Client: What is the target, and where does the binder sit?

Consultant: It is 60S ribosomal protein L22 from Candidatus Bathyarchaeota. The site is a glutamate-rich surface of helices, loops and strands, met by two helices of an 86-residue minibinder. The structures and binding effects, however plausible, are computed rather than measured.

Client: Here is the target sequence: MEITVDASELKDEGKEVIQGLADFMKEKTRAEVTNESNKVKVKGETITVTKKYLRVLVKKYLHKAELKEYYRVISGDEDTLKIKERKIEED

And the starting binder: SYEIERLKFRIMRLRKAVKLGKQDISPEQEARFRRRQVFELKKSTGDKRAKEYSMPQLVVALERYIAILEARLARLEREEAAAENQ

The predicted pose of the binder on its target:
Amino acid sequence: MEITVDASELKDEGKEVIQGLADFMKEKTRAEVTNESNKVKVKGETITVTKKYLRVLVKKYLHKAELKEYYRVISGDEDTLKIKERKIEED
Amino acid sequence: SYEIERLKFRIMRLRKAVKLGKQDISPEQEARFRRRQVFELKKSTGDKRAKEYSMPQLVVALERYIAILEARLARLEREEAAAENQ
């Protein structure tokens, strides 16, 4: 099972932030994790690598990185999650 | 340690914002920057006048906030080190 976390909208936060997400997901899932072109791909057993579980992990990472107020996680294509920048209302 | 780690993340993010705010950026990039940093200053420091700041004033406000956070970080790191020696 392979699920992609599209972190393209985090690019302005820095490459180290996206790599930190990949490292966090590797630690928690013990699955194969790659980070290329701001996409974090998690490949492993279907019982572990699920969109429900990975969504929780991404949310936990955003909280740890102090980015939860600026980003949310949405569902993308069939096996894709997207980190999406929150809209901040102007005056 | 968790508080220290989160504080380091916030400082790093704010330092990048200061660097960006000192650059020549497009009007669209500036609008996005202002929305983010005005929100940050209002929520984190209670500075309700942030929306009225010029770009240089906004950068100065961010630099002042960073200094406060760095002082807090240094204090927490000293306290953690002292606890480990007891």

What does R36Q do in the binder's second helix? Arg36 forms salt bridges with target Glu13 and Glu85 and lies against Tyr70 and Ile88.

Consultant: It is expected to reduce affinity, and no reliable pose emerges. Neutral glutamine probably cannot replace those charge pairs. The starting design remains the parent, the best so far.

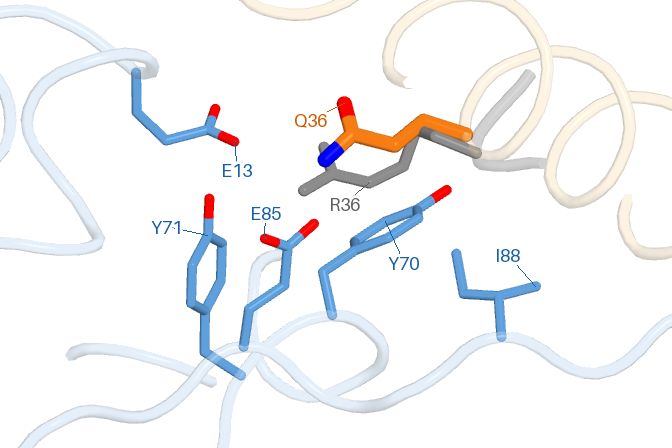
R36Q near Glu13, Tyr70 and Glu85, with the old side chain gray, the new one orange and target residues blue. These views use one predicted model apiece and draw its polar contacts as dashes; the text counts only contacts that most of the models share.

Client: And R13N+R32L+E40V? Arg13, in the first helix, hydrogen-bonds to the target's Glu66 backbone. In the second, Arg32 pairs with Asp12 and Glu85, and Glu40 hydrogen-bonds to Tyr70.

Consultant: The predicted effect is strongly negative, with placement uncertain. Leucine and valine cannot make those polar contacts, but no single mutation can be blamed.

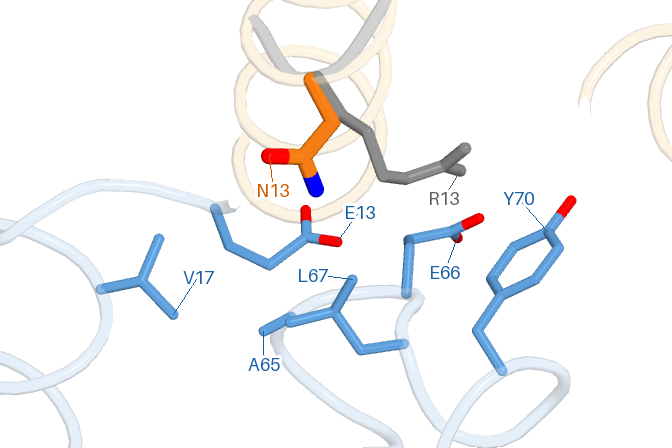
R13N, overlaid on the parent's pose, near target Ala65, Glu66 and Leu67.

Client: What about F39Y+E40L+K43R, all in the second helix? Phe39 rests on target Glu69, Tyr70 and Ile88, Glu40 bonds to Tyr70, and Lys43 pairs with Glu69.

Consultant: The modelled interface deteriorates, and the pose is doubtful. Losing Glu40's hydrogen bond may matter, though the two conservative mutations could also contribute.

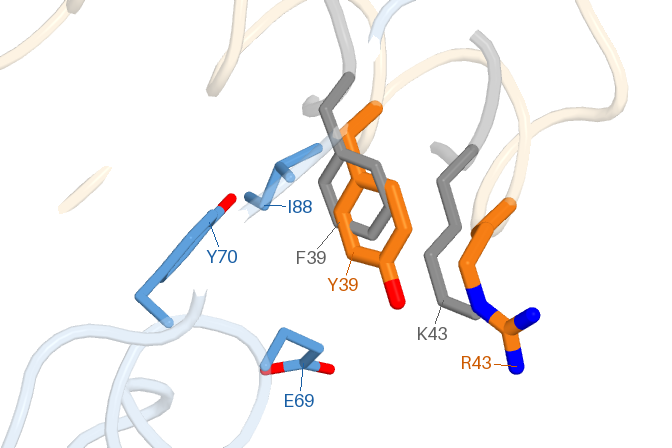
F39Y and K43R beside target Glu69, Tyr70 and Ile88.

Client: How does E5F+R6V+R35W fare? Binder Glu5 pairs with target Lys64, Arg6 with Glu66, and Arg35 with Glu90 while touching Ile88.

Consultant: This variant is expected to reduce affinity and has no dependable pose. Hydrophobic side chains replace three salt-bridging ones, which likely suits this charged surface poorly.

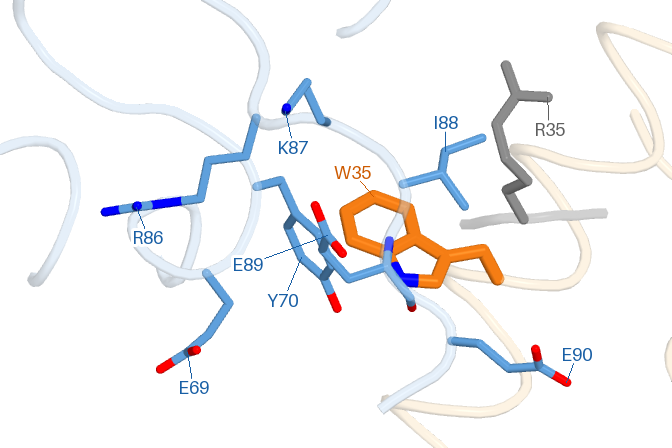
R35W near target Ile88 and Glu90.

Client: And R13Y+R32K+R35K? Those arginines contact the target's Glu66 backbone, Asp12 and Glu85, and Ile88 and Glu90, respectively.

Consultant: The modelled interface improves greatly, making this the parent. Tyr13 nestles against Val17 and Leu67 and hydrogen-bonds to the Ala65 backbone. Both lysines preserve the salt bridges, although Lys35 no longer touches Ile88. Binder Glu5 stops packing against Lys64, and Arg36 loses Glu85. The ring's new packing is a plausible cause, but the three mutations share the credit.

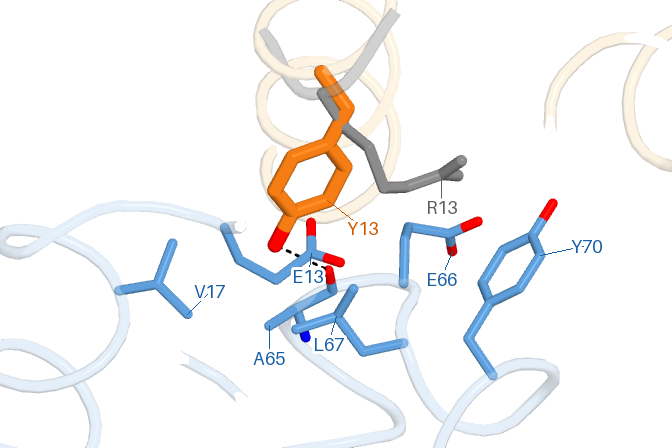
R13Y among target Val17, Ala65 and Leu67.

Client: What happens with R10E? Arg10, in the first helix, lies against target Glu66 and forms a salt bridge with it.

Consultant: The predicted effect is strongly negative, leaving no trustworthy pose. Reversing the charge presumably turns attraction into repulsion.

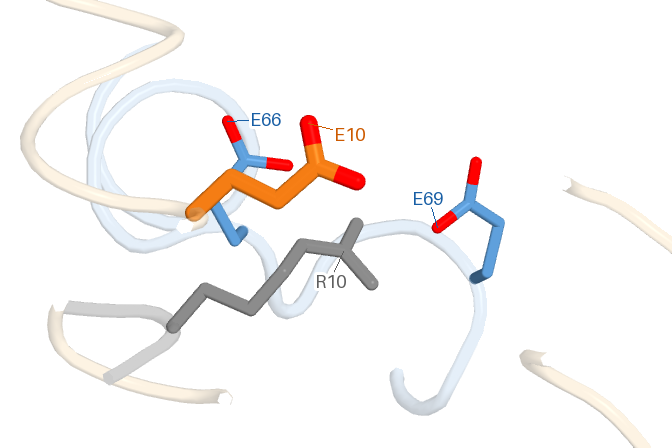
R10E near target Glu66 and Glu69.

Client: And Y2F, at the start of that helix? Tyr2 hydrogen-bonds to target His63 and leans on His63 and Lys64.

Consultant: It is expected to reduce affinity sharply, with the pose in doubt. Only the hydroxyl is removed, which suggests that its hydrogen bonding matters.

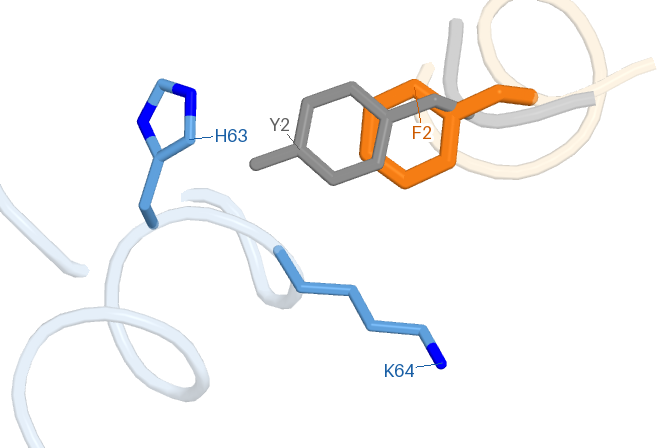
Y2F beside target His63 and Lys64.

Client: What about R6N? Arg6 runs along target His63, Lys64 and Glu66, pairing with the glutamate.

Consultant: The modelled interface deteriorates severely, and the binder cannot be placed reliably. Asparagine probably lacks both the reach and the charge needed.

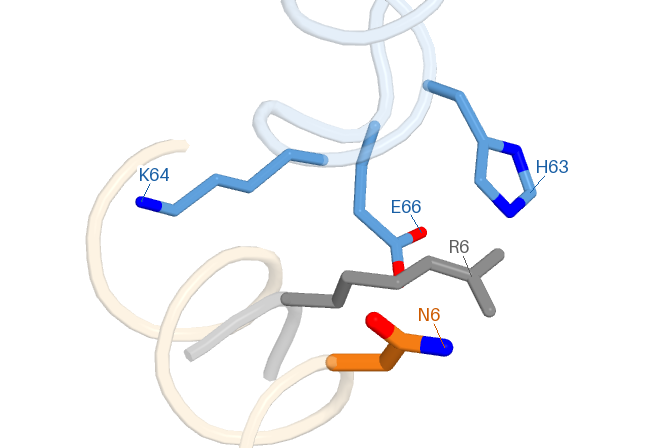
R6N near target His63, Lys64 and Glu66.

Client: How about R10N+R36I+K43N? The parent's residues pair with target Glu66, Glu13 and Glu69, respectively, and Arg36 also touches Tyr70.

Consultant: A large negative effect is predicted, without a convincing pose. Removing three positive charges facing glutamates is the likely cause, though their shares are unknown.

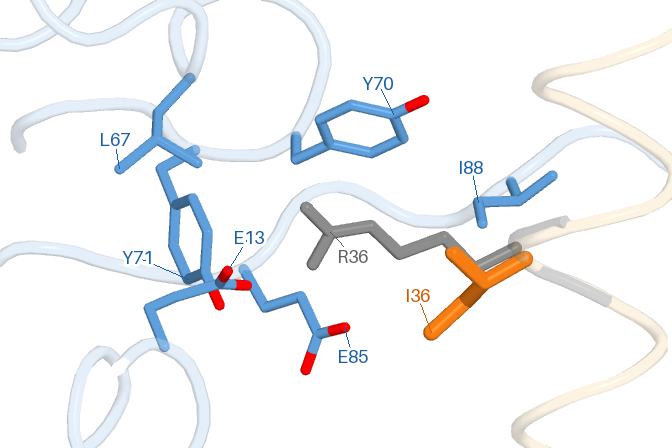
R36I, overlaid on the parent's pose, near target Glu13 and Tyr70.

Client: And F39V? In this parent, Phe39 sits against target Tyr70 and Ile88.

Consultant: That mutation is expected to reduce affinity greatly, and placement is uncertain. Valine may be too small to span both residues, and its branching suits helices poorly.

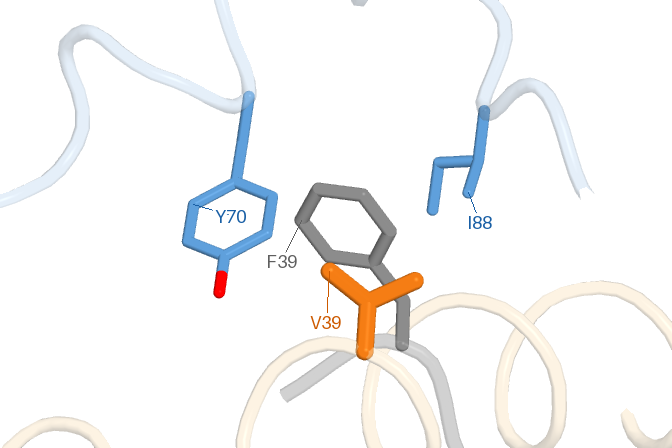
F39V beside target Tyr70 and Ile88.

Client: What does Y13V do? Tyr13 contacts target Val17 and Leu67 and bonds to the Ala65 backbone.

Consultant: The modelled interface deteriorates markedly, with no settled pose. Valine offers neither a ring nor a side-chain hydrogen bond, so being hydrophobic seems insufficient.

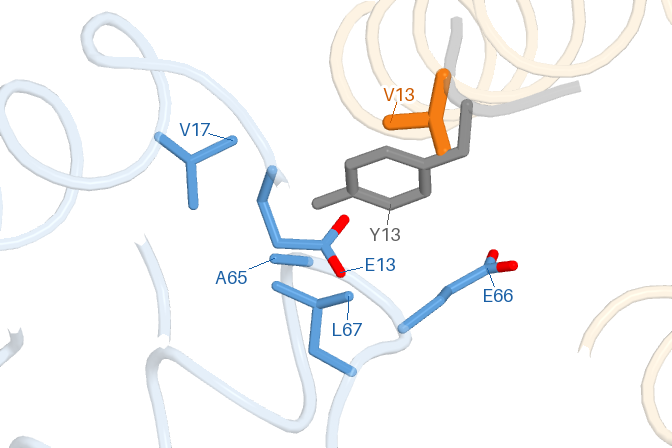
Y13V near target Val17, Ala65 and Leu67.

Client: And Y13F, replacing the same tyrosine at Val17, Leu67 and Ala65?

Consultant: The predicted effect is negative. Phe13 still meets Val17 and Leu67 and adds target Glu13, but the Ala65 hydrogen bond is gone. That bond apparently contributes something packing cannot replace.

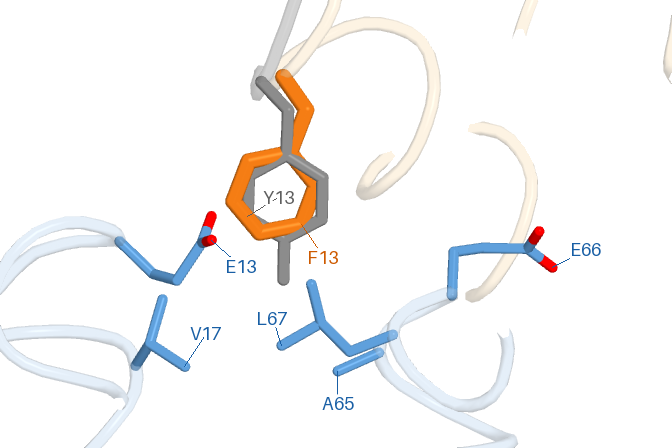
Y13F among target Glu13, Val17, Ala65 and Leu67.

Client: What about R6V+K32E+F39Y? Arg6 pairs with target Glu66, Lys32 with Asp12 and Glu85, and Phe39 covers Tyr70 and Ile88.

Consultant: Together they are expected to reduce affinity substantially, and the pose is unreliable. Valine removes a charge, while Glu32 would probably repel its acidic neighbours. The effect of F39Y cannot be separated out.

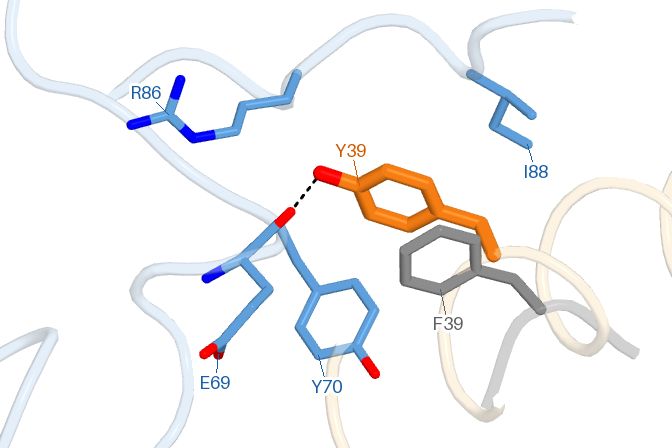
F39Y near target Glu69, Tyr70 and Ile88.

Client: How does Y13H fare, given Tyr13's packing with target Val17 and Leu67 and its bond to Ala65?

Consultant: It is expected to enhance affinity, and this variant becomes the parent. His13 keeps the Ala65 backbone bond and the Leu67 contact but gives up Val17. A ring that can donate a hydrogen bond seems to suit this spot, although the contacts do not explain histidine's advantage over tyrosine.

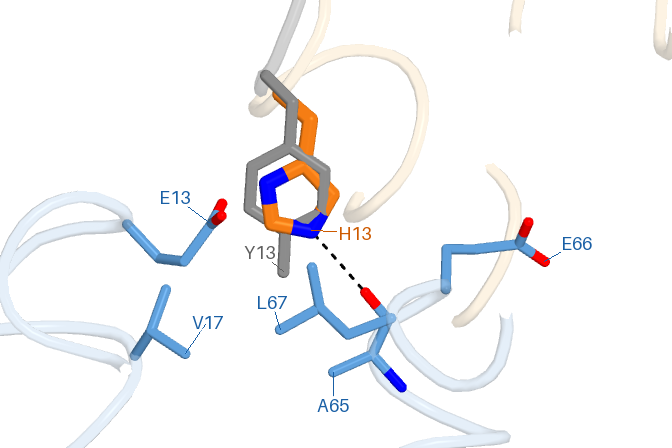
Y13H near target Val17, Ala65 and Leu67.

Client: And F39L? Phe39 now lies across target Glu69, Tyr70 and Ile88.

Consultant: The modelled interface deteriorates. Leu39 only grazes Tyr70 and Ile88, and binder Lys42 loses its salt bridge with Asp91. As with valine, a smaller aliphatic side chain seems to cover this patch poorly.

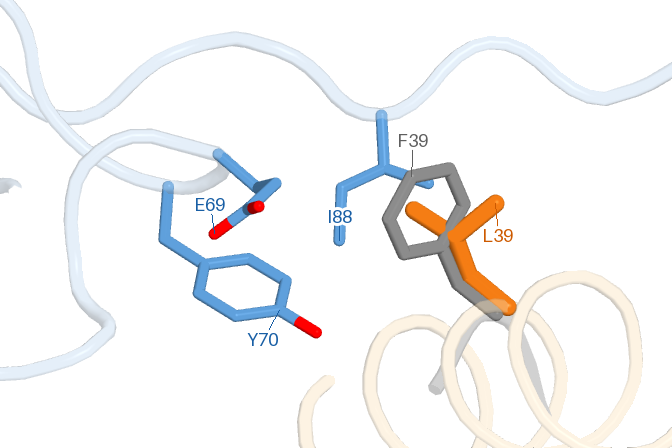
F39L beside target Glu69, Tyr70 and Ile88.

Client: What about Y2E+H13R+K35R? Tyr2 contacts target His63 and Lys64, His13 meets Ala65 and Leu67, and Lys35 pairs with Glu90.

Consultant: The predicted effect is strongly negative. Glu2 finds no lasting partner, Arg13 bonds to the Glu66 backbone instead, and Arg6 loses a hydrogen bond to the His63 backbone. Arg35 keeps Glu90, so the first-helix mutations are the likelier causes, though neither is isolated.

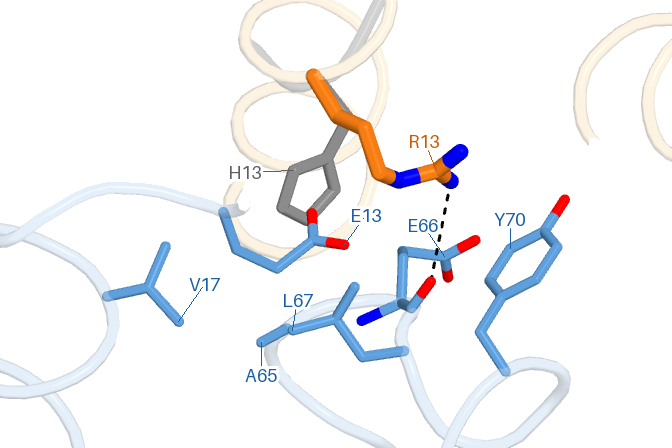
H13R near target Ala65, Glu66 and Leu67.

Client: Which design is best overall?

Consultant: The one carrying R13H+R32K+R35K. Its modelled interface improves greatly on the start, and its pose is predicted with confidence.

Its sequence is: SYEIERLKFRIMHLRKAVKLGKQDISPEQEAKFRKRQVFELKKSTGDKRAKEYSMPQLVVALERYIAILEARLARLEREEAAAENQ

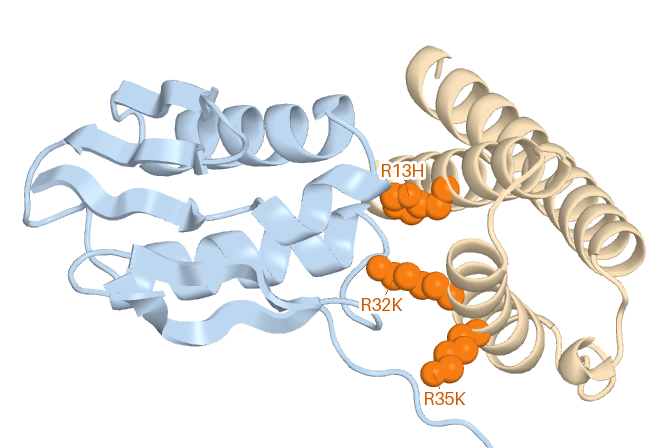
The final complex, with the target pale blue, the binder pale orange and side chains that differ from the start as orange spheres.

Client: So what does this target want from a binder?

Consultant: The predictions favor positive side chains facing its acidic residues: binder Arg6 and Arg10 at Glu66, and Arg36 at Glu13. Lysines 16, 32, 35, 42 and 43 pair with target Glu16, Glu85, Glu90, Asp91 and Glu69, respectively, though none is tested alone.

They also favor rings that hydrogen-bond: Tyr2 at target His63, and histidine, or next best tyrosine, at binder position 13 by Ala65 and Leu67. Position 39 prefers phenylalanine over Tyr70 and Ile88. Binder Phe9, unchanged throughout, packs around Lys64 and Ala65, while Glu40 bonds to Tyr70.

They argue against neutralizing or reversing the positive charges, removing hydrogen-bonding groups at positions 2 and 13, and shrinking the rings at 13 and 39 to aliphatic side chains.